The binder covered a patch of the Roadblock/LAMTOR2 domain-containing protein from Pseudolysinimonas where the two ends of the target chain, with their adjoining helices, lay beside exposed strand and loop residues. Hydrophobic side chains shared this surface with several acidic ones.

Target sequence: MVEAASTLLGEMKAAASSLSYAALLTDDGFDVARYPVKSDGERFAGMASSMQALGDAVAHELSIGDSEYIIIASGKGHVVQLRVPGQELVLSALFDNDATVGHALAVTRSFAQKAADLLA

Starting binder, a nanobody (VHH) of 118 residues: QVQLVQSGGGLVQAGGSLRLSCAASVRGRRILVMGWYRQAPGKQRELVADIYRKGITEYADSGKGRFTISRDNAKNTVYLQMNRLKPEDTAVYYCHAILGGSGGGQAWGQGTQVTVSS

Predicted structure:
């Protein structure tokens, strides 16, 4: 397990108390890091990777460029997923409904950049 | 498509030193993190050390102060210098890499036996 990257995701919780889960993933769904570290995220990691691939395919089919982020907004929570700049990793995060979608996106984007800097 | 080829290892007396090497064959992809894991009989595989592309290092407590990880990004090669070896360091040592880019994931080396005799 990559300790510095997992510590970074723990800081994301400190920045956004509504965060309940986050994972830093490769394109094939391998967990580079997770918050909480002890969470069982294998099924979610696979689904998040498939969702990113499908989102990329849709964006390509419609000729709108690469997918920048994907949001699932729901009554009890929000999933925000986006690419780590320059690394072709995916950061996927689950927030409860105490966070607005906009706040969840801003926090997730900020920490995707921090992950990019760590792994550069 | 990615192969991690390990070298080094073998039998050494307690107090001795060994250097492990692992070369990755990759094309057009960055290796984000390289490292070493070990597995003793009947135990789970455990991290020994890893190193980020930028040179940030992480060490397990068991080898801290005795082991040094280093990386040559131009050769896609990681090294583990193990000094003051103890019988407790006896294990199969595995090279590990985390790859970015399309088809990114992880790769493992074939493993090499390190045996430290008392």
């Amino acid at each position: 397990m990559v300790e510095a990257a997992s510590t970074l995701l723990g800081e994301m919780k400190a920045a956004a108390s509504s965060l309940s889960y986050a994972a830093l993933l490769t394109d094939d769904g391998f967990d580079v890091a997770r918050y909480p570290v002890k969470s069982d995220g294998e099924r979610f990691a696979g689904m998040a990777s498939s969702m990113q691939a499908l989102g990329d395919a849709v964006a390509h089919e419609l000729s709108i460029g690469d997918s920048e982020y994907i949001i699932i907004a729901s009554g009890k929570g929000h999933v925000v997923q986006l690419r780590v700049p320059g690394q072709e990793l995916v950061l996927s995060a689950l927030f409860d409904n105490d966070a607005t979608v906009g706040h969840a996106l801003a926090v997730t984007r900020s920490f995707a950049q921090k992950a990019a800097d760590l792994l550069a | 498509q990615v192969q991690l080829v390990q070298s080094g290892g073998g039998l050494v007396q307690a107090g001795g030193s060994l250097r492990l090497s692992c070369a990755a064959s990759v094309r057009g992809r960055r290796i984000l993190v390289m490292g070493w894991y070990r597995q003793a009989p009947g135990k789970q595989r455990e991290l020994v050390a890893d190193i980020y592309r930028k040179g940030i290092t992480e060490y397990a407590d068991s080898g801290k102060g005795r082991f040094t990880i280093s990386r040559d990004n131009a050769k896609n090669t990681v090294y583990l210098q193990m000094n003051r070896l103890k019988p407790e360091d006896t294990a199969v040592y595995y090279c590990h890499a985390i790859l970015g880019g399309s088809g990114g994931g992880q790769a493992w080396g074939q493993g090499t036996q390190v045996t430290v005799s008392s």

All structures were computer models, and all effects on binding were predicted from them rather than measured. Numbering ran sequentially along each chain, without an antibody scheme.

At the start, the binder's CDR2 met the target's chain ends through Tyr52, Lys54 and Glu58. Leu32 in CDR1 rested against target Leu89, Ile98 and Gln106 in CDR3 lay against target Phe30, and framework Tyr37 hydrogen-bonded to the backbone of target Met1.

Trial 1 tested E58Y, and the takeaway was that predicted binding deteriorated. Binder Glu58 had hydrogen-bonded to the backbone of target Glu3 and Ala4, despite lying near the like charge of Glu3. Tyrosine removed that repulsion but also the carboxylate, and the variant could not be placed reliably on the target.

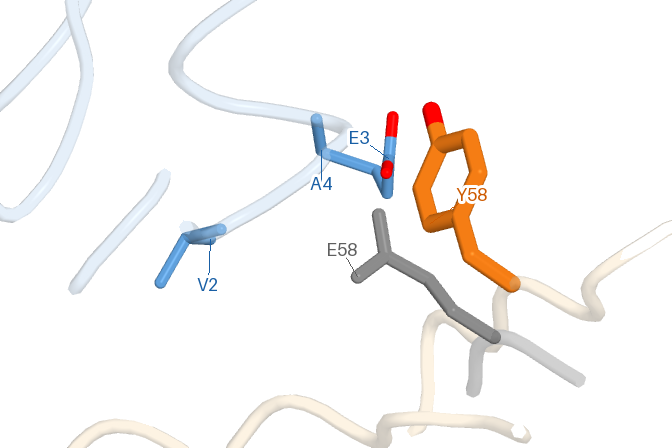
E58Y beside target Val2, Glu3 and Ala4, with the old side chain gray, the new one orange and target residues blue. Only one of the repeated predictions is pictured each time, with dashes for its possible hydrogen bonds; a bond that most other predictions lack is treated as absent in the text.

Once E58D was in the sequence in trial 2, predicted affinity was lower. Aspartate kept the charge on a side chain one carbon shorter, yet no dependable binding arrangement emerged. Charge alone was apparently insufficient, perhaps because reaching the target backbone took the full length of glutamate.

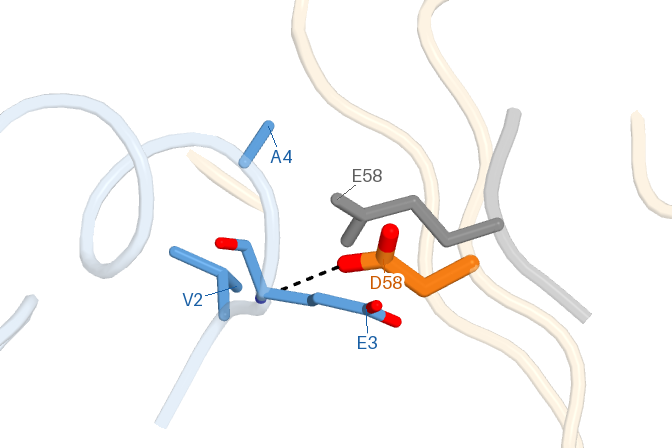
E58D near target Val2, Glu3 and Ala4.

After I98L in trial 3, modelled binding of the target deteriorated. Binder Ile98 had nestled against target Phe30 and Val32, whereas the leucine variant's position was uncertain. The two side chains have the same size and differ in branching, which suggested that shape mattered at this hydrophobic spot.

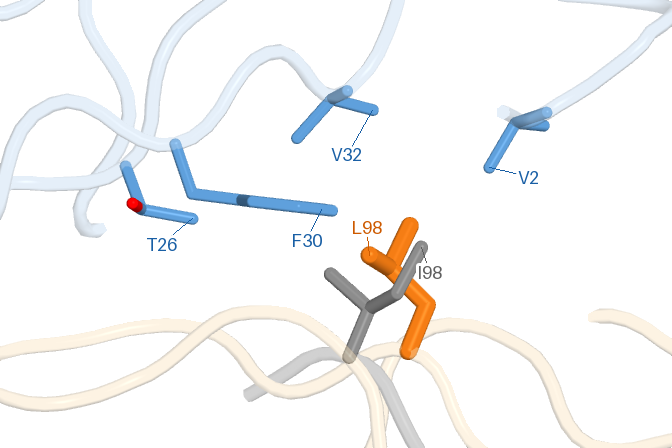
I98L among target Val2, Thr26, Phe30 and Val32.

For E58L in trial 4, the prediction was weaker binding. Leucine's side chain could not accept the hydrogen bonds that binder Glu58 had made, and the model gave no trustworthy complex. Backbone NH groups at the start of a helix often welcome a carboxylate, a plausible reason for glutamate's fit beside target Glu3 and Ala4.

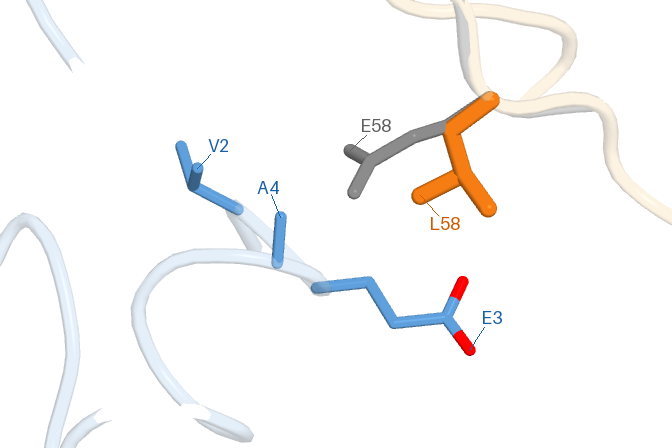
E58L, laid onto the earlier design's pose, with target Val2, Glu3 and Ala4.

With Y52L in place in trial 5, predicted affinity was far higher. Binder Tyr52 had contacted target Val2, Ala4, Leu118 and Leu119 and hydrogen-bonded to the backbone of Ala4 and Ala5. Leucine kept only the contacts with the two target leucines. Elsewhere, binder Arg30 gained a hydrogen bond to the backbone of target Gly86, and binder Tyr37 lost its bond to target Met1. The smaller aliphatic side chain may have let the surfaces settle together more comfortably. Y52L was carried forward in the best design so far.

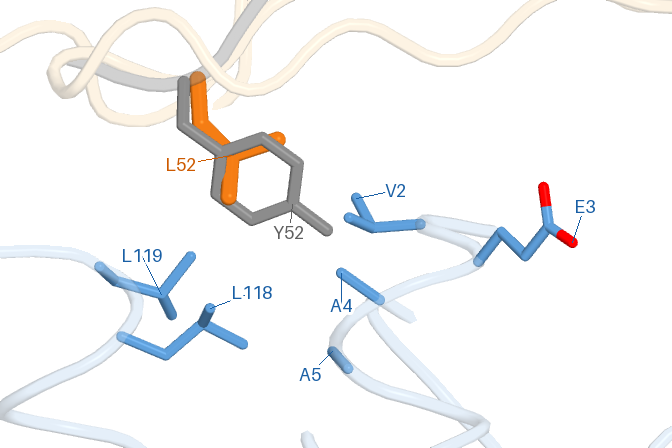
Y52L with target Val2, Ala4, Ala5, Leu118 and Leu119.

Trial 6 added I98T, and the computed result was poorer binding. In the best design so far, binder Ile98 lay against target Phe30, but threonine only grazed target Val32. The backbone of binder Gly104 gained a hydrogen bond to target Asp28, which apparently did not repay the lost hydrophobic contact. Keeping isoleucine's branching was not enough.

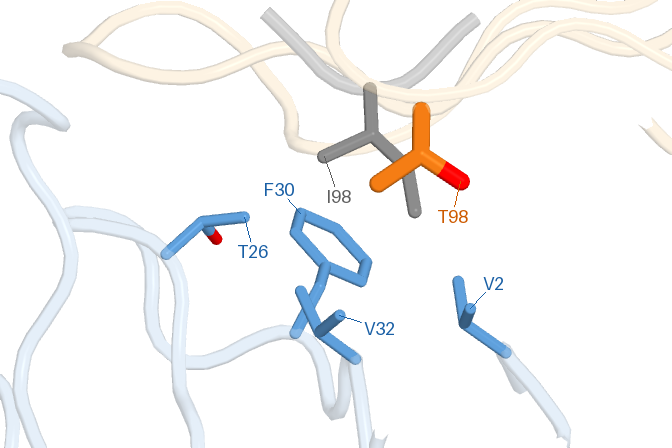
I98T near target Val2, Thr26, Phe30 and Val32.

Once E58F was introduced in trial 7, expected affinity was far lower. Phenylalanine still leaned on target Glu3 and relieved the charge repulsion, but the hydrogen bonds to the backbone of target Glu3 and Ala4 disappeared. This supported the inference that glutamate's bonds were worth more than its repulsion cost.

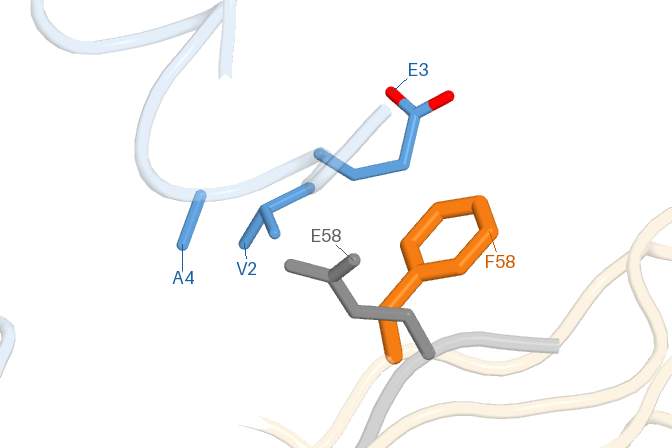
E58F beside target Val2, Glu3 and Ala4.

Predicted binding after G101T, in trial 8, remained comparable. This CDR3 position went from brushing target Asp27 and Glu88 to brushing Gly86 and Glu88. Binder Leu32 and Glu58 gained contacts with target Leu119 and Ala4, respectively, and binder Tyr37 recovered its hydrogen bond while Arg30 lost its own. The changes seemed to cancel, and the swap was not kept.

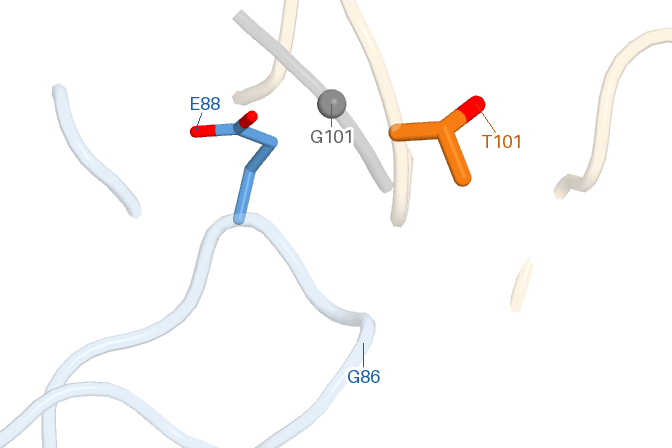
G101T with target Gly86 and Glu88.

The takeaway for Q106R in trial 9 was that modelled binding held steady. Arginine lay against target Phe30 just as glutamine had, probably because both offer a stretch of methylene groups to the ring. The added positive charge formed no salt bridge, and the binder retained Gln106.

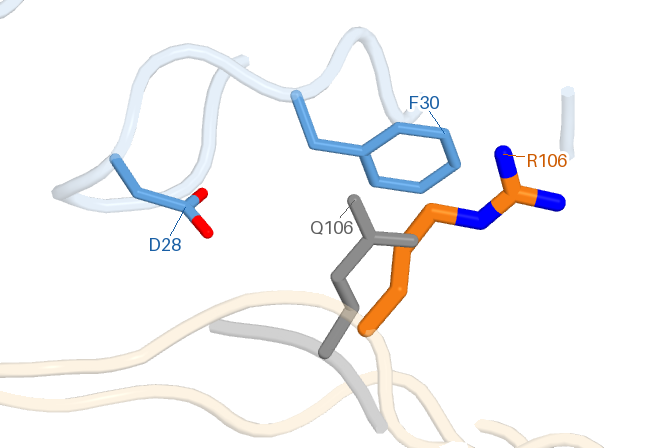
Q106R beside target Asp28 and Phe30.

With G105D in the sequence in trial 10, predicted affinity was lower. The backbone of binder Gly105, in CDR3, had hydrogen-bonded to target Asp28. Aspartate lost that bond and brought a negative charge close to the same residue, and either change could have contributed.

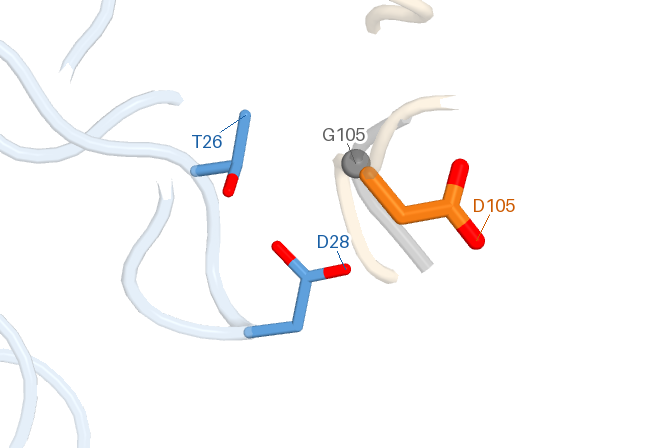
G105D near target Thr26 and Asp28.

After K54M in trial 11, computed binding deteriorated sharply. Binder Lys54 had hydrogen-bonded to the backbone of target Asp117 and rested on Ala120, and with methionine the binder found no convincing placement. Methionine is similarly long but lacks the charged amine, which probably suited the exposed carbonyl groups at the end of the target's last helix.

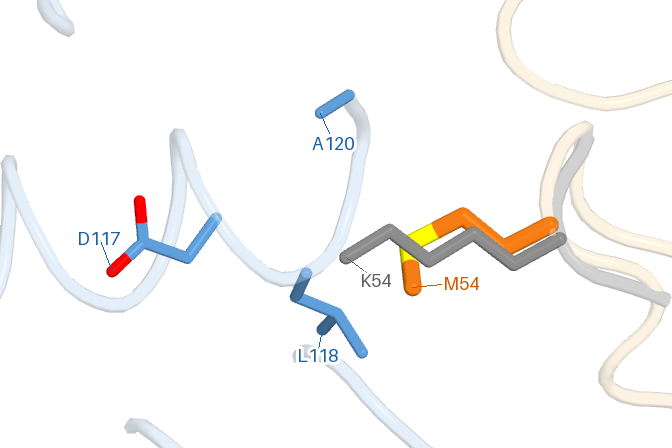
K54M with target Asp117, Leu118 and Ala120.

Trial 12 tested I98F, and the prediction was much weaker binding. An aromatic ring could in principle have stacked on target Phe30, where isoleucine had rested, but the model did not settle on a complex. The ring may have been too bulky or the wrong shape for the space.

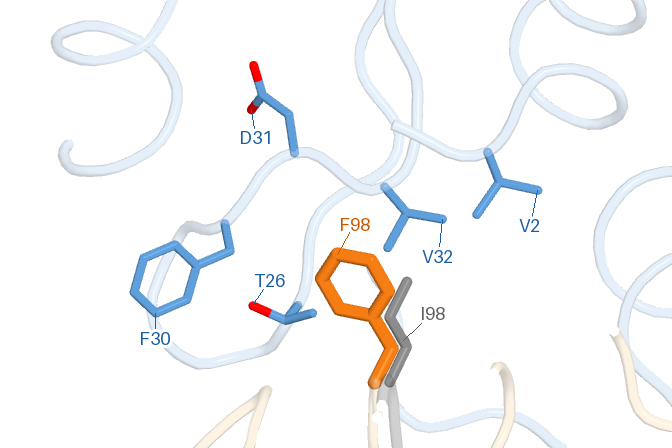
I98F among target Val2, Thr26, Phe30, Asp31 and Val32.

Once I98A was in place in trial 13, expected affinity was far lower. Alanine removed most of the side chain that had met target Phe30, and the binding geometry became uncertain. Leucine, threonine, phenylalanine and alanine had all fallen short, suggesting that the site favored isoleucine's particular combination of size, shape and hydrophobicity.

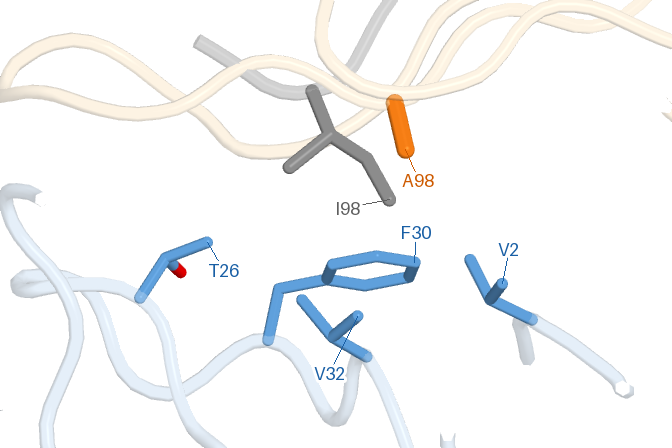
I98A with target Val2, Thr26, Phe30 and Val32.

Modelled binding after L32T, in trial 14, deteriorated greatly. Binder Leu32 had pressed against Leu89 on a target strand, and the threonine variant could not be positioned with any certainty. A shorter, more polar side chain was presumably a poor cover for that hydrophobic surface.

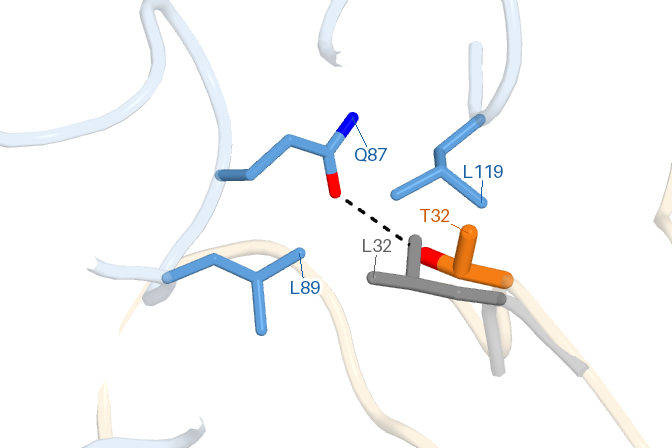
L32T near target Gln87, Leu89 and Leu119.

For G104D in trial 15, the takeaway was that predicted binding improved greatly. Binder Gly104 had only skimmed target Asp28, and aspartate placed a like charge near it, which could not itself explain the gain. The backbone of neighbouring Gly103, however, gained a hydrogen bond to target Asp27, while binder Arg30 lost its bond to target Gly86. Replacing a flexible glycine may have favored a CDR3 shape that fitted the target loop. G104D joined Y52L in the best design so far.

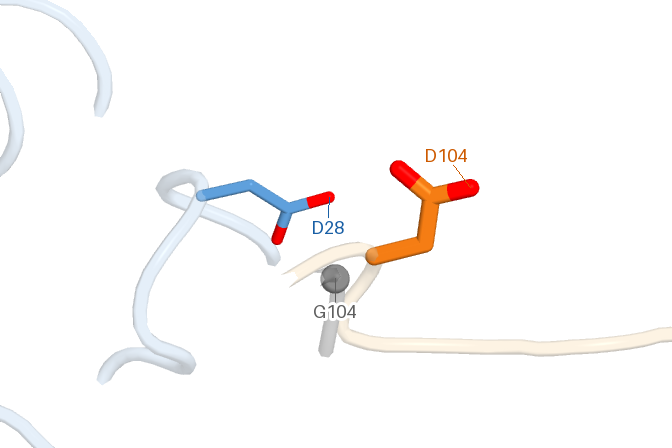
G104D beside target Asp28.

With G103Y added in trial 16, computed affinity was far lower. The hydrogen bond from binder Gly103 to target Asp27 vanished, and tyrosine found no lasting contact. Binder Gly101 shifted its backbone pairing from target Gln87 to Glu88, and binder Asp104 no longer lay near target Asp28. Binder Glu58 gained contact with target Val2 and a bond to the Ala4 backbone, but these apparently could not offset a rearranged CDR3.

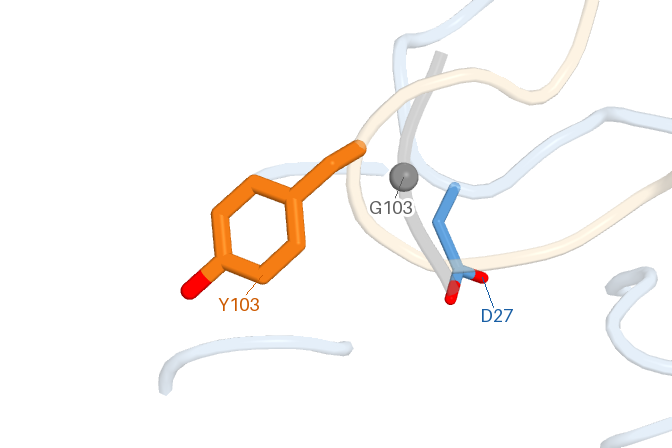
G103Y with target Asp27.

After R53Y in trial 17, predicted binding of the target deteriorated. Binder Arg53, in CDR2, had rested on the target's terminal Ala120, whereas tyrosine made only glancing contact with Leu119 and Ala120. Binder Glu58 gained a hydrogen bond to the backbone of target Ala4, but losing arginine's reach or positive charge seemed to matter more.

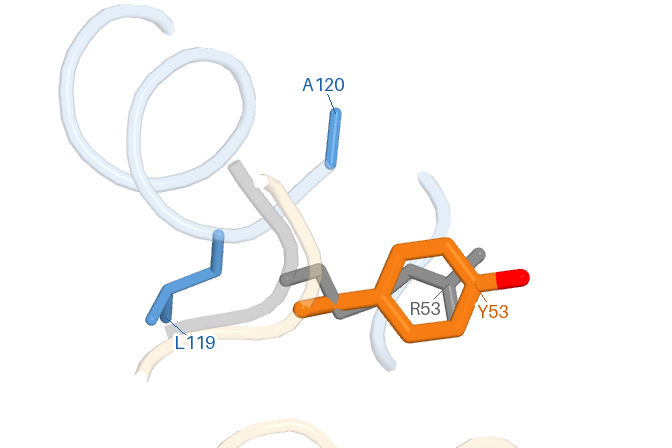
R53Y near target Leu119 and Ala120.

Trial 18 introduced L99P, and the modelled result was far weaker binding. Binder Leu99 had only lightly touched target Thr26 and Leu89, and proline made no consistent contact. Farther along CDR3, Gly101 lost its backbone pairing with target Gln87 and Asp104 left the vicinity of target Asp28, although binder Arg30 regained its bond to target Gly86. Proline's constrained backbone probably redirected the loop.

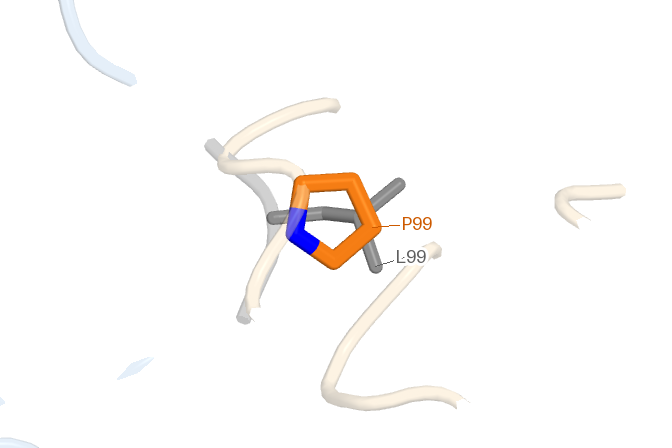
L99P, with no target residue close enough to be drawn.

Once R53L was in the sequence in trial 19, predicted affinity was lower. Leucine preserved the contact with target Ala120, and binder Glu58 again gained the bond to the backbone of target Ala4, so lost packing did not explain the result. Both replacements of Arg53 removed a positive charge, which may have been useful near the target's C-terminus.

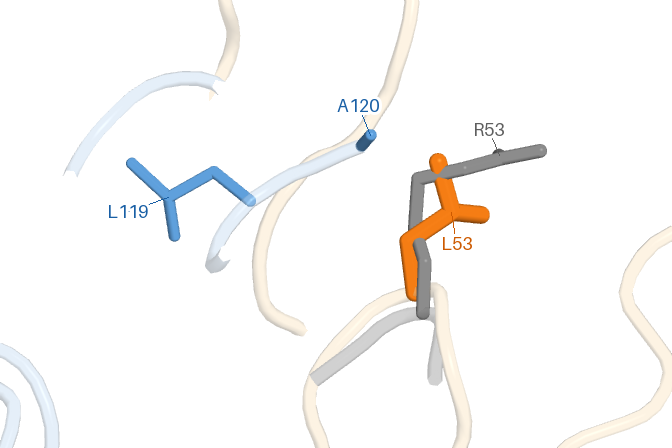
R53L beside target Leu119 and Ala120.

The best design overall carried Y52L+G104D. It was predicted to bind far better than the starting nanobody, and its interface was modelled with confidence.

Final sequence: QVQLVQSGGGLVQAGGSLRLSCAASVRGRRILVMGWYRQAPGKQRELVADILRKGITEYADSGKGRFTISRDNAKNTVYLQMNRLKPEDTAVYYCHAILGGSGDGQAWGQGTQVTVSS

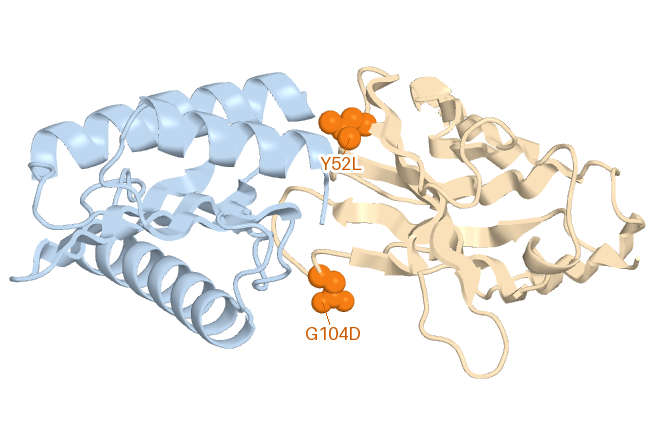
The whole final complex, with the target pale blue, the binder pale orange and the side chains changed by Y52L+G104D as orange spheres.

Taken together, the predictions favored a binder with well-fitted aliphatic side chains: Leu32 against target Gln87 and Leu89, Leu52 against target Leu118 and Leu119, and Ile98 against target Phe30. At the target's chain ends they favored long, charged binder residues, with Glu58 bonding to the backbone of target Glu3, Lys54 to the backbone of target Asp117, and Arg53 lying on target Ala120. In CDR3 they favored aspartate at 104 with glycine retained at 103 and 105. In that loop, the backbones of Gly101, Gly103 and Gly105 bonded to target Gln87, Asp27 and Asp28, respectively, and Ser102 bonded to target Glu88. Threonine at binder position 101 and arginine at 106 were tolerated without gain, though both were tried only before G104D.

The changes to avoid in the binder, by these predictions, were reshaping Ile98, making Leu32 small and polar, shortening or neutralizing Glu58, removing the positive charge at 53 or 54, and disturbing CDR3 with proline at 99, tyrosine at 103 or aspartate at 105. Fit and hydrogen bonds involving the backbone appeared to be better guides than nearby like charges or the sheer extent of contact, since the favored design held two acidic residues beside target acids and a leucine where tyrosine had touched more of the target.